Side-chain substitutions in a nanobody against a Sporosarcina DUF503 protein

The target was a DUF503 domain-containing protein from Sporosarcina, modelled with this sequence: MIVYAECSFYIPAAASLKEKRAVLNRMRDRVKNSYNVSVAEIEHQDLWQRTTFALVAVASSKDAAEREVRRAIRLFESNPDWEMTTCTVDYL

The starting binder was a nanobody, numbered sequentially along its chain: EVQLVESGGGVVQPGGSLRLSCAASGFTVSSNKMYWYRQAAGIERELIASITKKGSTKYVDSVKGRFTISRDNSENTMYLQMNSLRAEDTGLYYCTAFVLIGRTIWYEDHDVYWGQGTLVTVSS

Backbone model:
């Protein structure tokens, strides 16, 4: 069973791509190390204050995959350096 | 329906003061995170001040102690009081708001809205 999410963010204080990437790299690494999900930036790579991450989990059950994605989203929300704007979830 | 309109910009001498206004419609200023940015010619926009839903404020070092962000719920307006103005404060000043736009079972979705800006010129 596959659960897929797209999470979009606003980064109020980022004034360069370097500052943006520092925030993104730390959060991507924390999610990858904490939960069984694949994660990648899929949109707004050229914008300093915006990003969209895709998250995907595969597991033997829908509930198990959904739990990994839900926990990863909560970790993203906990970061004070960005604001999550939107989050969509699809079941594949 | 969400709109932000800045006003109060103008020309002042160094050491002077201005109060900028950010009049909001389509949401309440006390219920949303809001920000002030400035942009000097040829430079990228810079976050200079923020206020949370609970009223907690933050400022960048270059304006701390000189600028004060506030809100007036009866006017549905955010303000930026700018004192001890310097030439380097010259620029276009924008307000932004982080506004709830909908809810899903997964998240309370928000977006960021911008005003058109008000010009501040500090010159002798």
């Amino acid at each position: 069973m596959i659960v897929y999410a797209e999470c979009s963010f606003y980064i109020p204080a980022a004034a360069s791509l370097k500052e943006k990437r520092a925030v993104l790299n730390r959060m991507r690494d924390r999610v990858k190390n904490s939960y069984n999900v694949s994660v990648a930036e899929i949109e707004h790579q050229d914008l300093w204050q915006r990003t969209t991450f895709a998250l995907v989990a595969v597991a033997s059950s829908k509930d198990a995959a959904e739990r990994e994605v839900r926990r990863a989203i909560r970790l993203f929300e906990s970061n004070p350096d960005w604001e999550m704007t939107t989050c969509t979830v699809d079941y594949l | 329906e969400v709109q932000l309109v800045e006003s109060g910009g103008g020309v002042v001498q160094p050491g002077g003061s201005l109060r900028l206004s950010c009049a909001a419609s389509g949401f309440t200023v006390s219920s949303n995170k809001m920000y002030w940015y400035r942009q000097a010619a040829g430079i990228e926009r810079e976050l200079i001040a923020s206020i949370t839903k609970k009223g907690s404020t933050k400022y960048v070092d270059s304006v701390k102690g000189r600028f004060t962000i506030s809100r007036d719920n009866s006017e549905n307006t955010m303000y930026l009081q700018m004192n001890s103005l310097r030439a380097e404060d010259t620029g276009l000043y924008y307000c932004t708001a982080f506004v709830l736009i909908g809810r899903t079972i997964w998240y309370e979705d928000h977006d960021v809205y911008w005003g058109q800006g008000t010009l501040v010129t500090v010159s002798s």

All structures and changes in binding described here were predicted by computation, and none was measured.

The first variant changed Y to N at position 35, in the binder's CDR1. In this model, the substitution appeared to leave the binder far worse at binding the target. In the starting design, which remained the parent, Y35 rested against target Y10 and P12. With asparagine there was no reliable pose, possibly because a small amide could not cover those two rings.

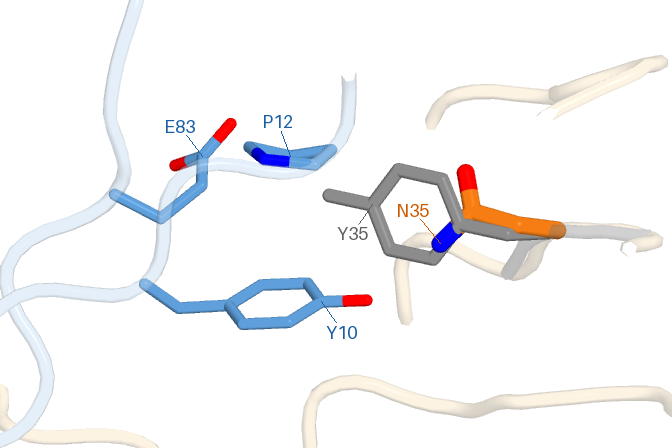
Y to N at position 35, overlaid on the parent's pose, with the old side chain gray, the new one orange and target Y10, P12 and E83 blue. Each close-up shows one of several predicted models, with close polar atoms joined by dashes; the discussion ignores those that don't recur across predictions.

Changing Y to V at position 35 seemed to leave predicted affinity far lower. The complex could not be modelled with confidence. Valine is nonpolar but short and branched, so hydrophobicity alone apparently could not replace tyrosine against target Y10 and P12.

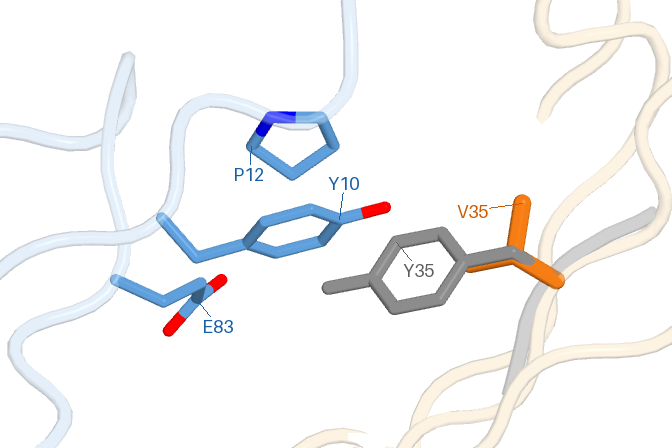
Y to V at position 35, overlaid on the parent's pose beside target Y10, P12 and E83.

For Y to F at position 35, the prediction was, in a word, worse. Phenylalanine still lay against target Y10 and P12, which may be why it cost less than asparagine or valine. The loss suggested a role for the hydroxyl, although the contacts did not reveal one. Y35 stayed.

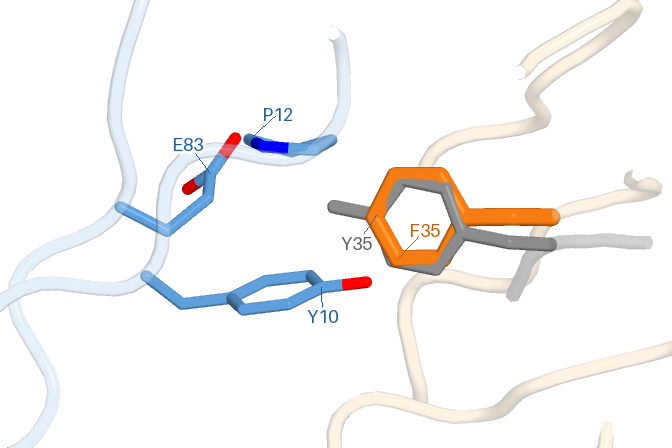
Y to F at position 35, with target Y10, P12 and E83.

Introducing D to Q at position 109, in CDR3, gave tighter predicted binding, and this variant became the parent. Both residues touched target T86 and hydrogen-bonded to the backbone of C87. Nearby, binder Y107 gained packing against target I73 but lost its hydrogen bond to the M84 backbone. A longer, uncharged side chain may have suited this strand, but the contacts left the cause unsettled.

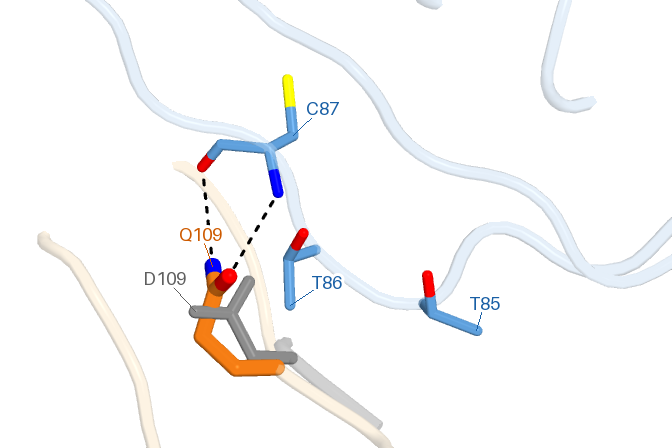
D to Q at position 109, with target T85, T86 and C87.

When T to E at position 96, Q to S at 109, H to L at 110 and V to M at 112 were applied together, binding was expected to weaken greatly. In the parent's CDR3, T96 grazed target Y10 and V112 packed against it, while Q109 and H110 hydrogen-bonded to the target backbone at C87 and T85. The variant had no dependable pose, and no single substitution could be blamed.

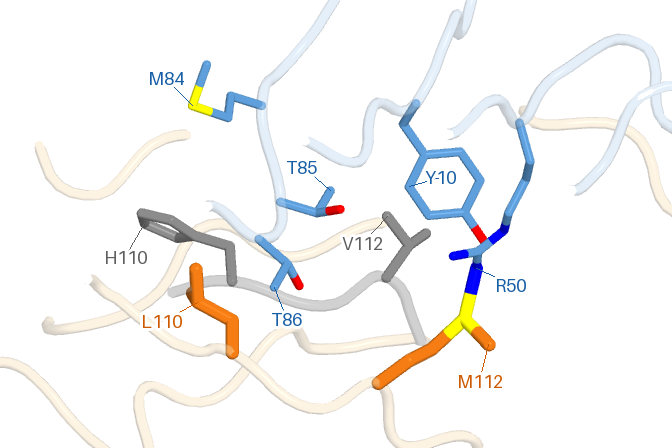
H to L at position 110 and V to M at 112, with target Y10, R50, M84, T85 and T86.

In the model, F to H at position 98 appeared to make the nanobody a far poorer binder. This CDR3 phenylalanine had lain across target strand residues E83, M84 and T85. Histidine yielded no trustworthy complex, suggesting that a polar ring did not suit the site.

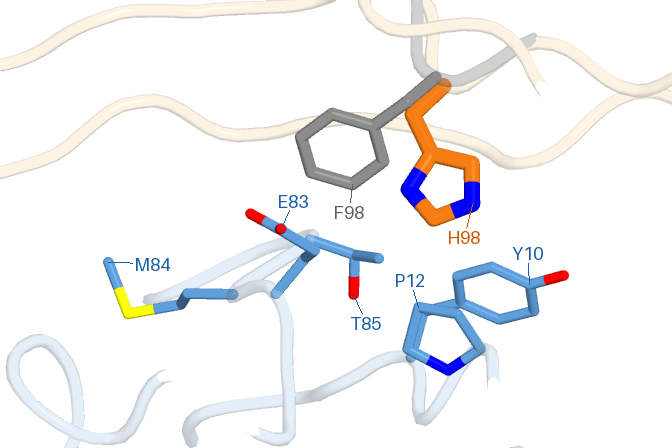
F to H at position 98, overlaid on the parent's pose beside target Y10, P12, E83, M84 and T85.

Changing F to L at position 98 seemed to leave computed affinity higher, and L98 was carried forward. Leucine kept the contact with target E83 while giving up M84 and T85. Reduced contact did not itself explain the gain, but a smaller nonpolar side chain may have fitted more comfortably against the strand.

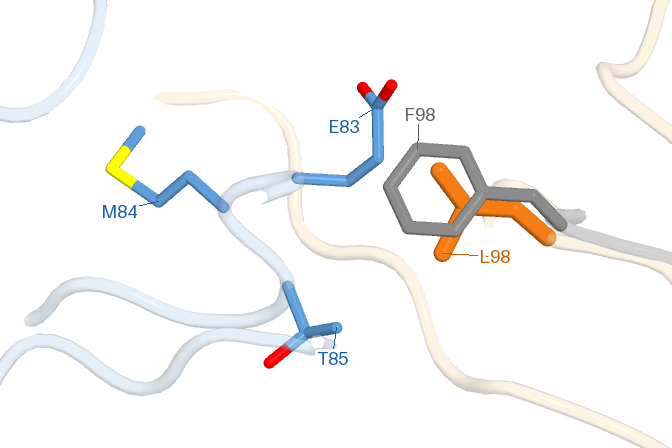
F to L at position 98, with target E83, M84 and T85.

The predicted effect of W to E at position 106, in CDR3, was best summed up as neutral. Tryptophan had covered target E66, R70 and V89, whereas glutamate found no lasting partner, and binder Y107 lost its packing against target M84. The large ring apparently contributed less than its contacts implied. The parent kept W106.

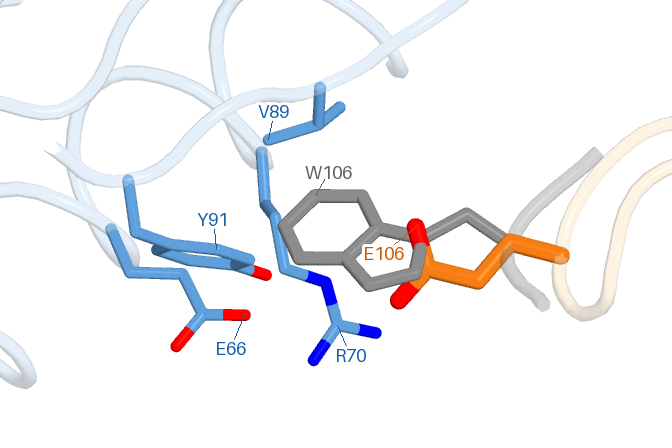
W to E at position 106, with target E66, R70, V89 and Y91.

Introducing T to L at position 104, W to E at 106, Q to Y at 109 and H to K at 110 left modelled binding about steady. T104 had brushed target C87, but L104 made no persistent contact. Binder E106 formed a salt bridge with target R70, and binder Y107 gained a hydrogen bond to that arginine while losing contact with M84. Y109 still touched target T86 without the bond to C87. K110 kept the backbone pairing with target T85, an interaction that does not use the side chain. Gains and losses may have cancelled, and the parent was unchanged.

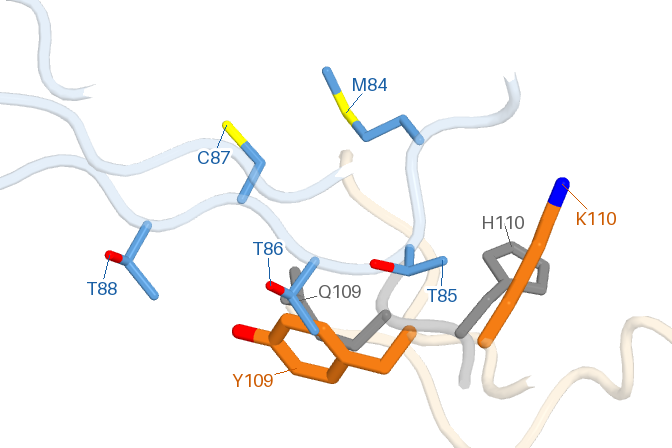
Q to Y at position 109 and H to K at 110, with target M84 through T88.

With L to N at position 98, L to Y at 100, I to S at 105 and Q to D at 109, binding was predicted to weaken sharply. No reliable pose emerged. In the parent's CDR3, L100 and I105 had no stable target contact. Placing a polar residue at 98, beside target E83, and undoing the earlier gain at 109 were plausible causes, but this variant could not separate them from the other changes.

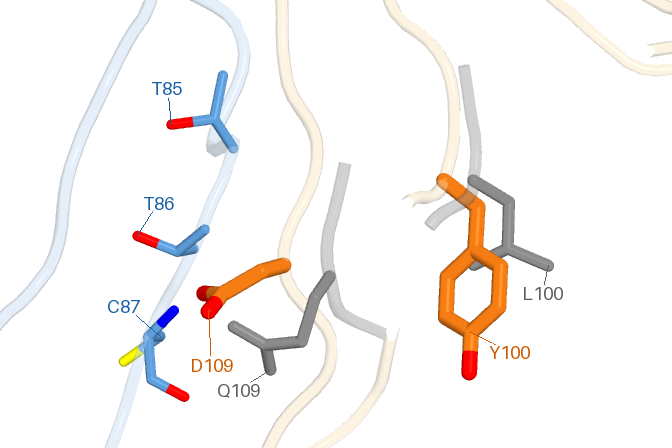
Q to D at position 109 and L to Y at 100, overlaid on the parent's pose beside target T85, T86 and C87.

In this model, T to I at position 104 appeared to leave the binder no better or worse at binding, and it was not adopted. A glancing contact with target C87 gave way to an equally faint one with T88, consistent with a position at the rim of the interface.

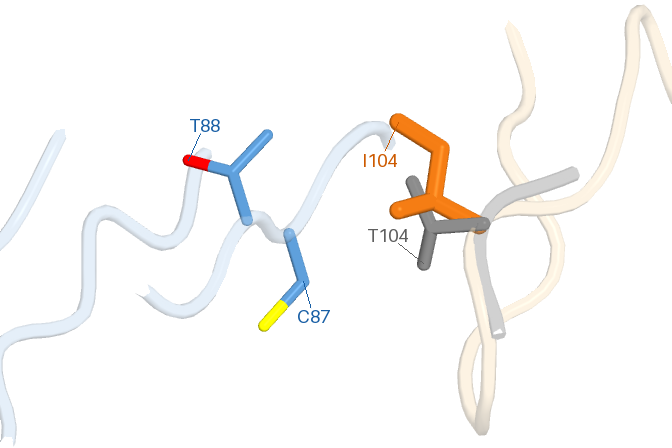
T to I at position 104, with target C87 and T88.

Changing W to Y at position 106 seemed to leave predicted affinity about where it was. The smaller ring kept target R70 but lost E66 and V89, while binder Y107 gained a hydrogen bond to R70. Tryptophan again looked replaceable, though it stayed in the parent.

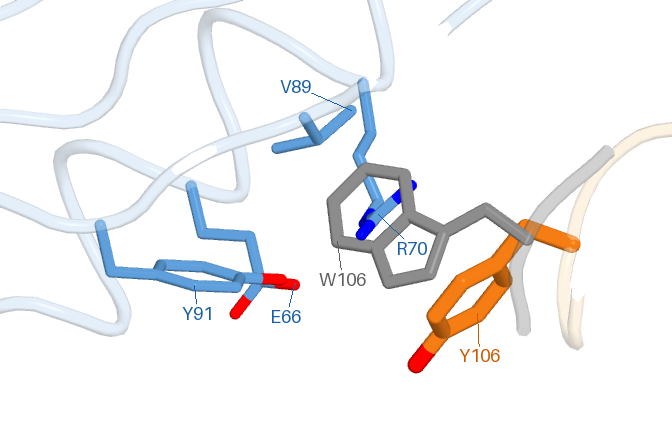
W to Y at position 106, with target E66, R70, V89 and Y91.

For Y to M at position 35, the computed verdict was, in short, far worse. The binder could not be placed with confidence. Methionine is sizeable and nonpolar, but its flexible chain presumably could not reproduce the flat face that tyrosine offered target Y10 and P12.

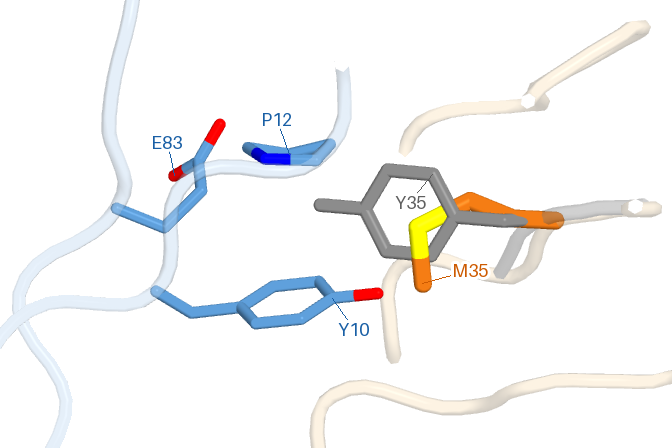
Y to M at position 35, overlaid on the parent's pose beside target Y10, P12 and E83.

Introducing L to R at position 98 gave much looser predicted binding. Leucine had packed against target E83, so a salt bridge might have seemed possible, yet arginine produced no credible complex. As with histidine, the likely lesson was that this site preferred nonpolar packing, even beside an acidic residue.

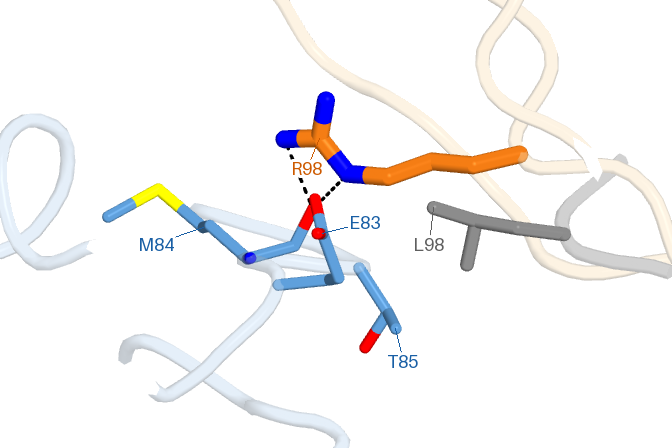
L to R at position 98, with target E83, M84 and T85.

When Q to S at position 109 was applied alone, binding was expected to weaken. Serine only skimmed target T85 and T86 and lacked glutamine's hydrogen bond to the C87 backbone, while binder H110 lost its packing against T85. The shorter side chain probably gave up these contacts with nothing to compensate. Q109 stayed.

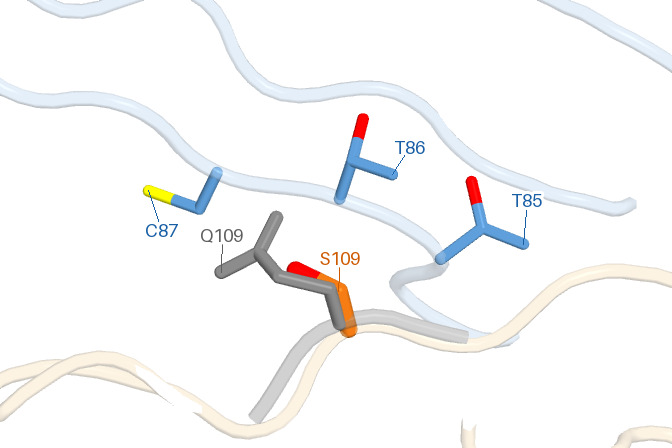
Q to S at position 109, with target T85, T86 and C87.

In the model, combining S to G at position 30, T to I at 104, W to E at 106 and Q to T at 109 appeared to improve binding, and all four entered the parent. Position 30, in CDR1, had no lasting target contact before or after. I104 now packed against target T88, E106 formed a salt bridge with R70 on the target helix, and binder Y107 hydrogen-bonded to the same arginine. T109 only grazed target T85 and T86, so the bond to C87 was evidently dispensable here. The substitutions at 104 and 106 had each been neutral alone, and the credit belonged to the set.

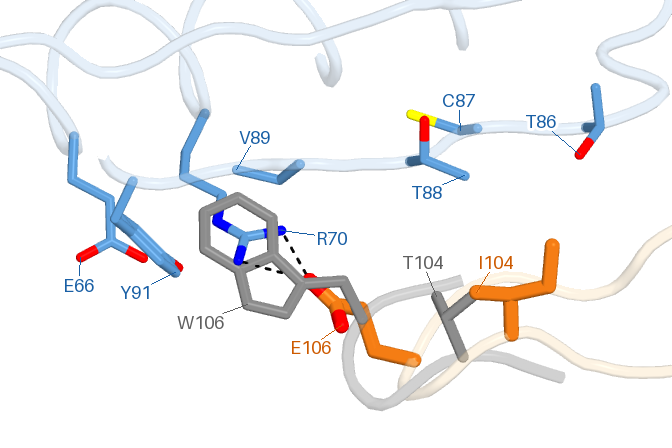
W to E at position 106 and T to I at 104, with target residues including R70, C87 and T88.

Changing Y to E at position 35 in this new parent seemed to leave modelled affinity far lower. No convincing pose remained. Glutamate removed the ring that met target Y10 and P12, and its charge was probably unwelcome on that largely nonpolar surface.

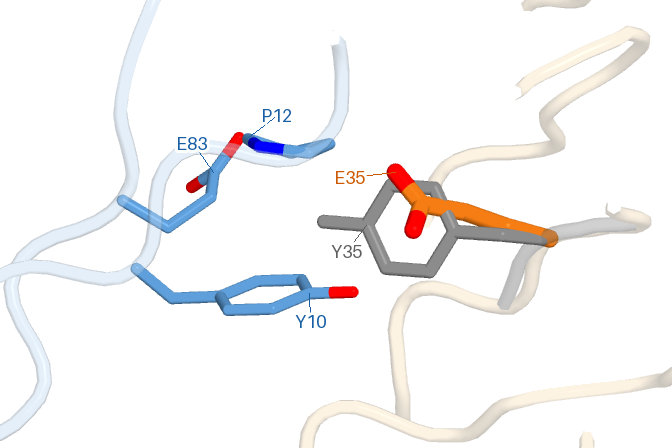
Y to E at position 35, overlaid on the parent's pose beside target Y10, P12 and E83.

Put briefly, the prediction for Y to L at position 35 was far worse. It too gave no dependable complex. Leucine had suited position 98, but the patch formed by target Y10 and P12 apparently required an aromatic partner.

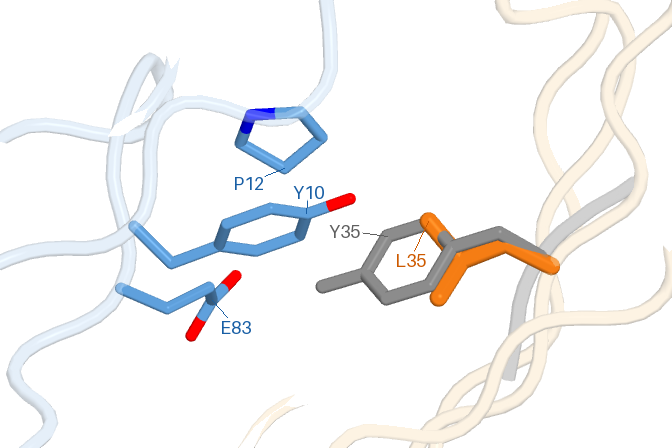
Y to L at position 35, overlaid on the parent's pose beside target Y10, P12 and E83.

The best design overall carried G30, L98, I104, E106 and T109, and was predicted to bind far better than the starting nanobody. Its sequence was: EVQLVESGGGVVQPGGSLRLSCAASGFTVGSNKMYWYRQAAGIERELIASITKKGSTKYVDSVKGRFTISRDNSENTMYLQMNSLRAEDTGLYYCTALVLIGRIIEYETHDVYWGQGTLVTVSS

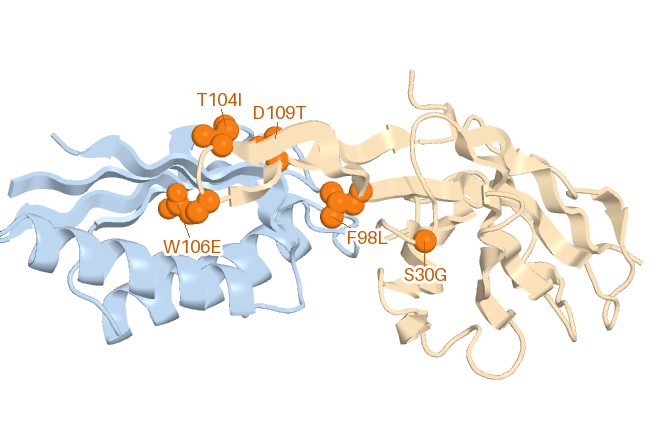
The final complex, with the target pale blue, the binder pale orange and the side chains that differ from the start as orange spheres.

The predictions favored tyrosine at binder position 35, against target Y10 and P12, and a nonpolar residue at 98, with leucine ahead of phenylalanine. At 109, glutamine beat aspartate and serine as single changes. Threonine served there within the favored combination, alongside G30, an isoleucine at 104 against target T88 and a glutamate at 106 facing target R70.

The modelled interface also rested on binder H110 pairing with the backbone of target T85, and on residues that were never varied. Binder Y107 met target R70, I73, M84 and C87, while binder K33 and D111 formed salt bridges with target E83 and R50, respectively. Framework Y37 hydrogen-bonded to target Y10, P12 and Q49. What the predictions most clearly disfavored was a nonaromatic residue at 35 or a polar or charged one at 98.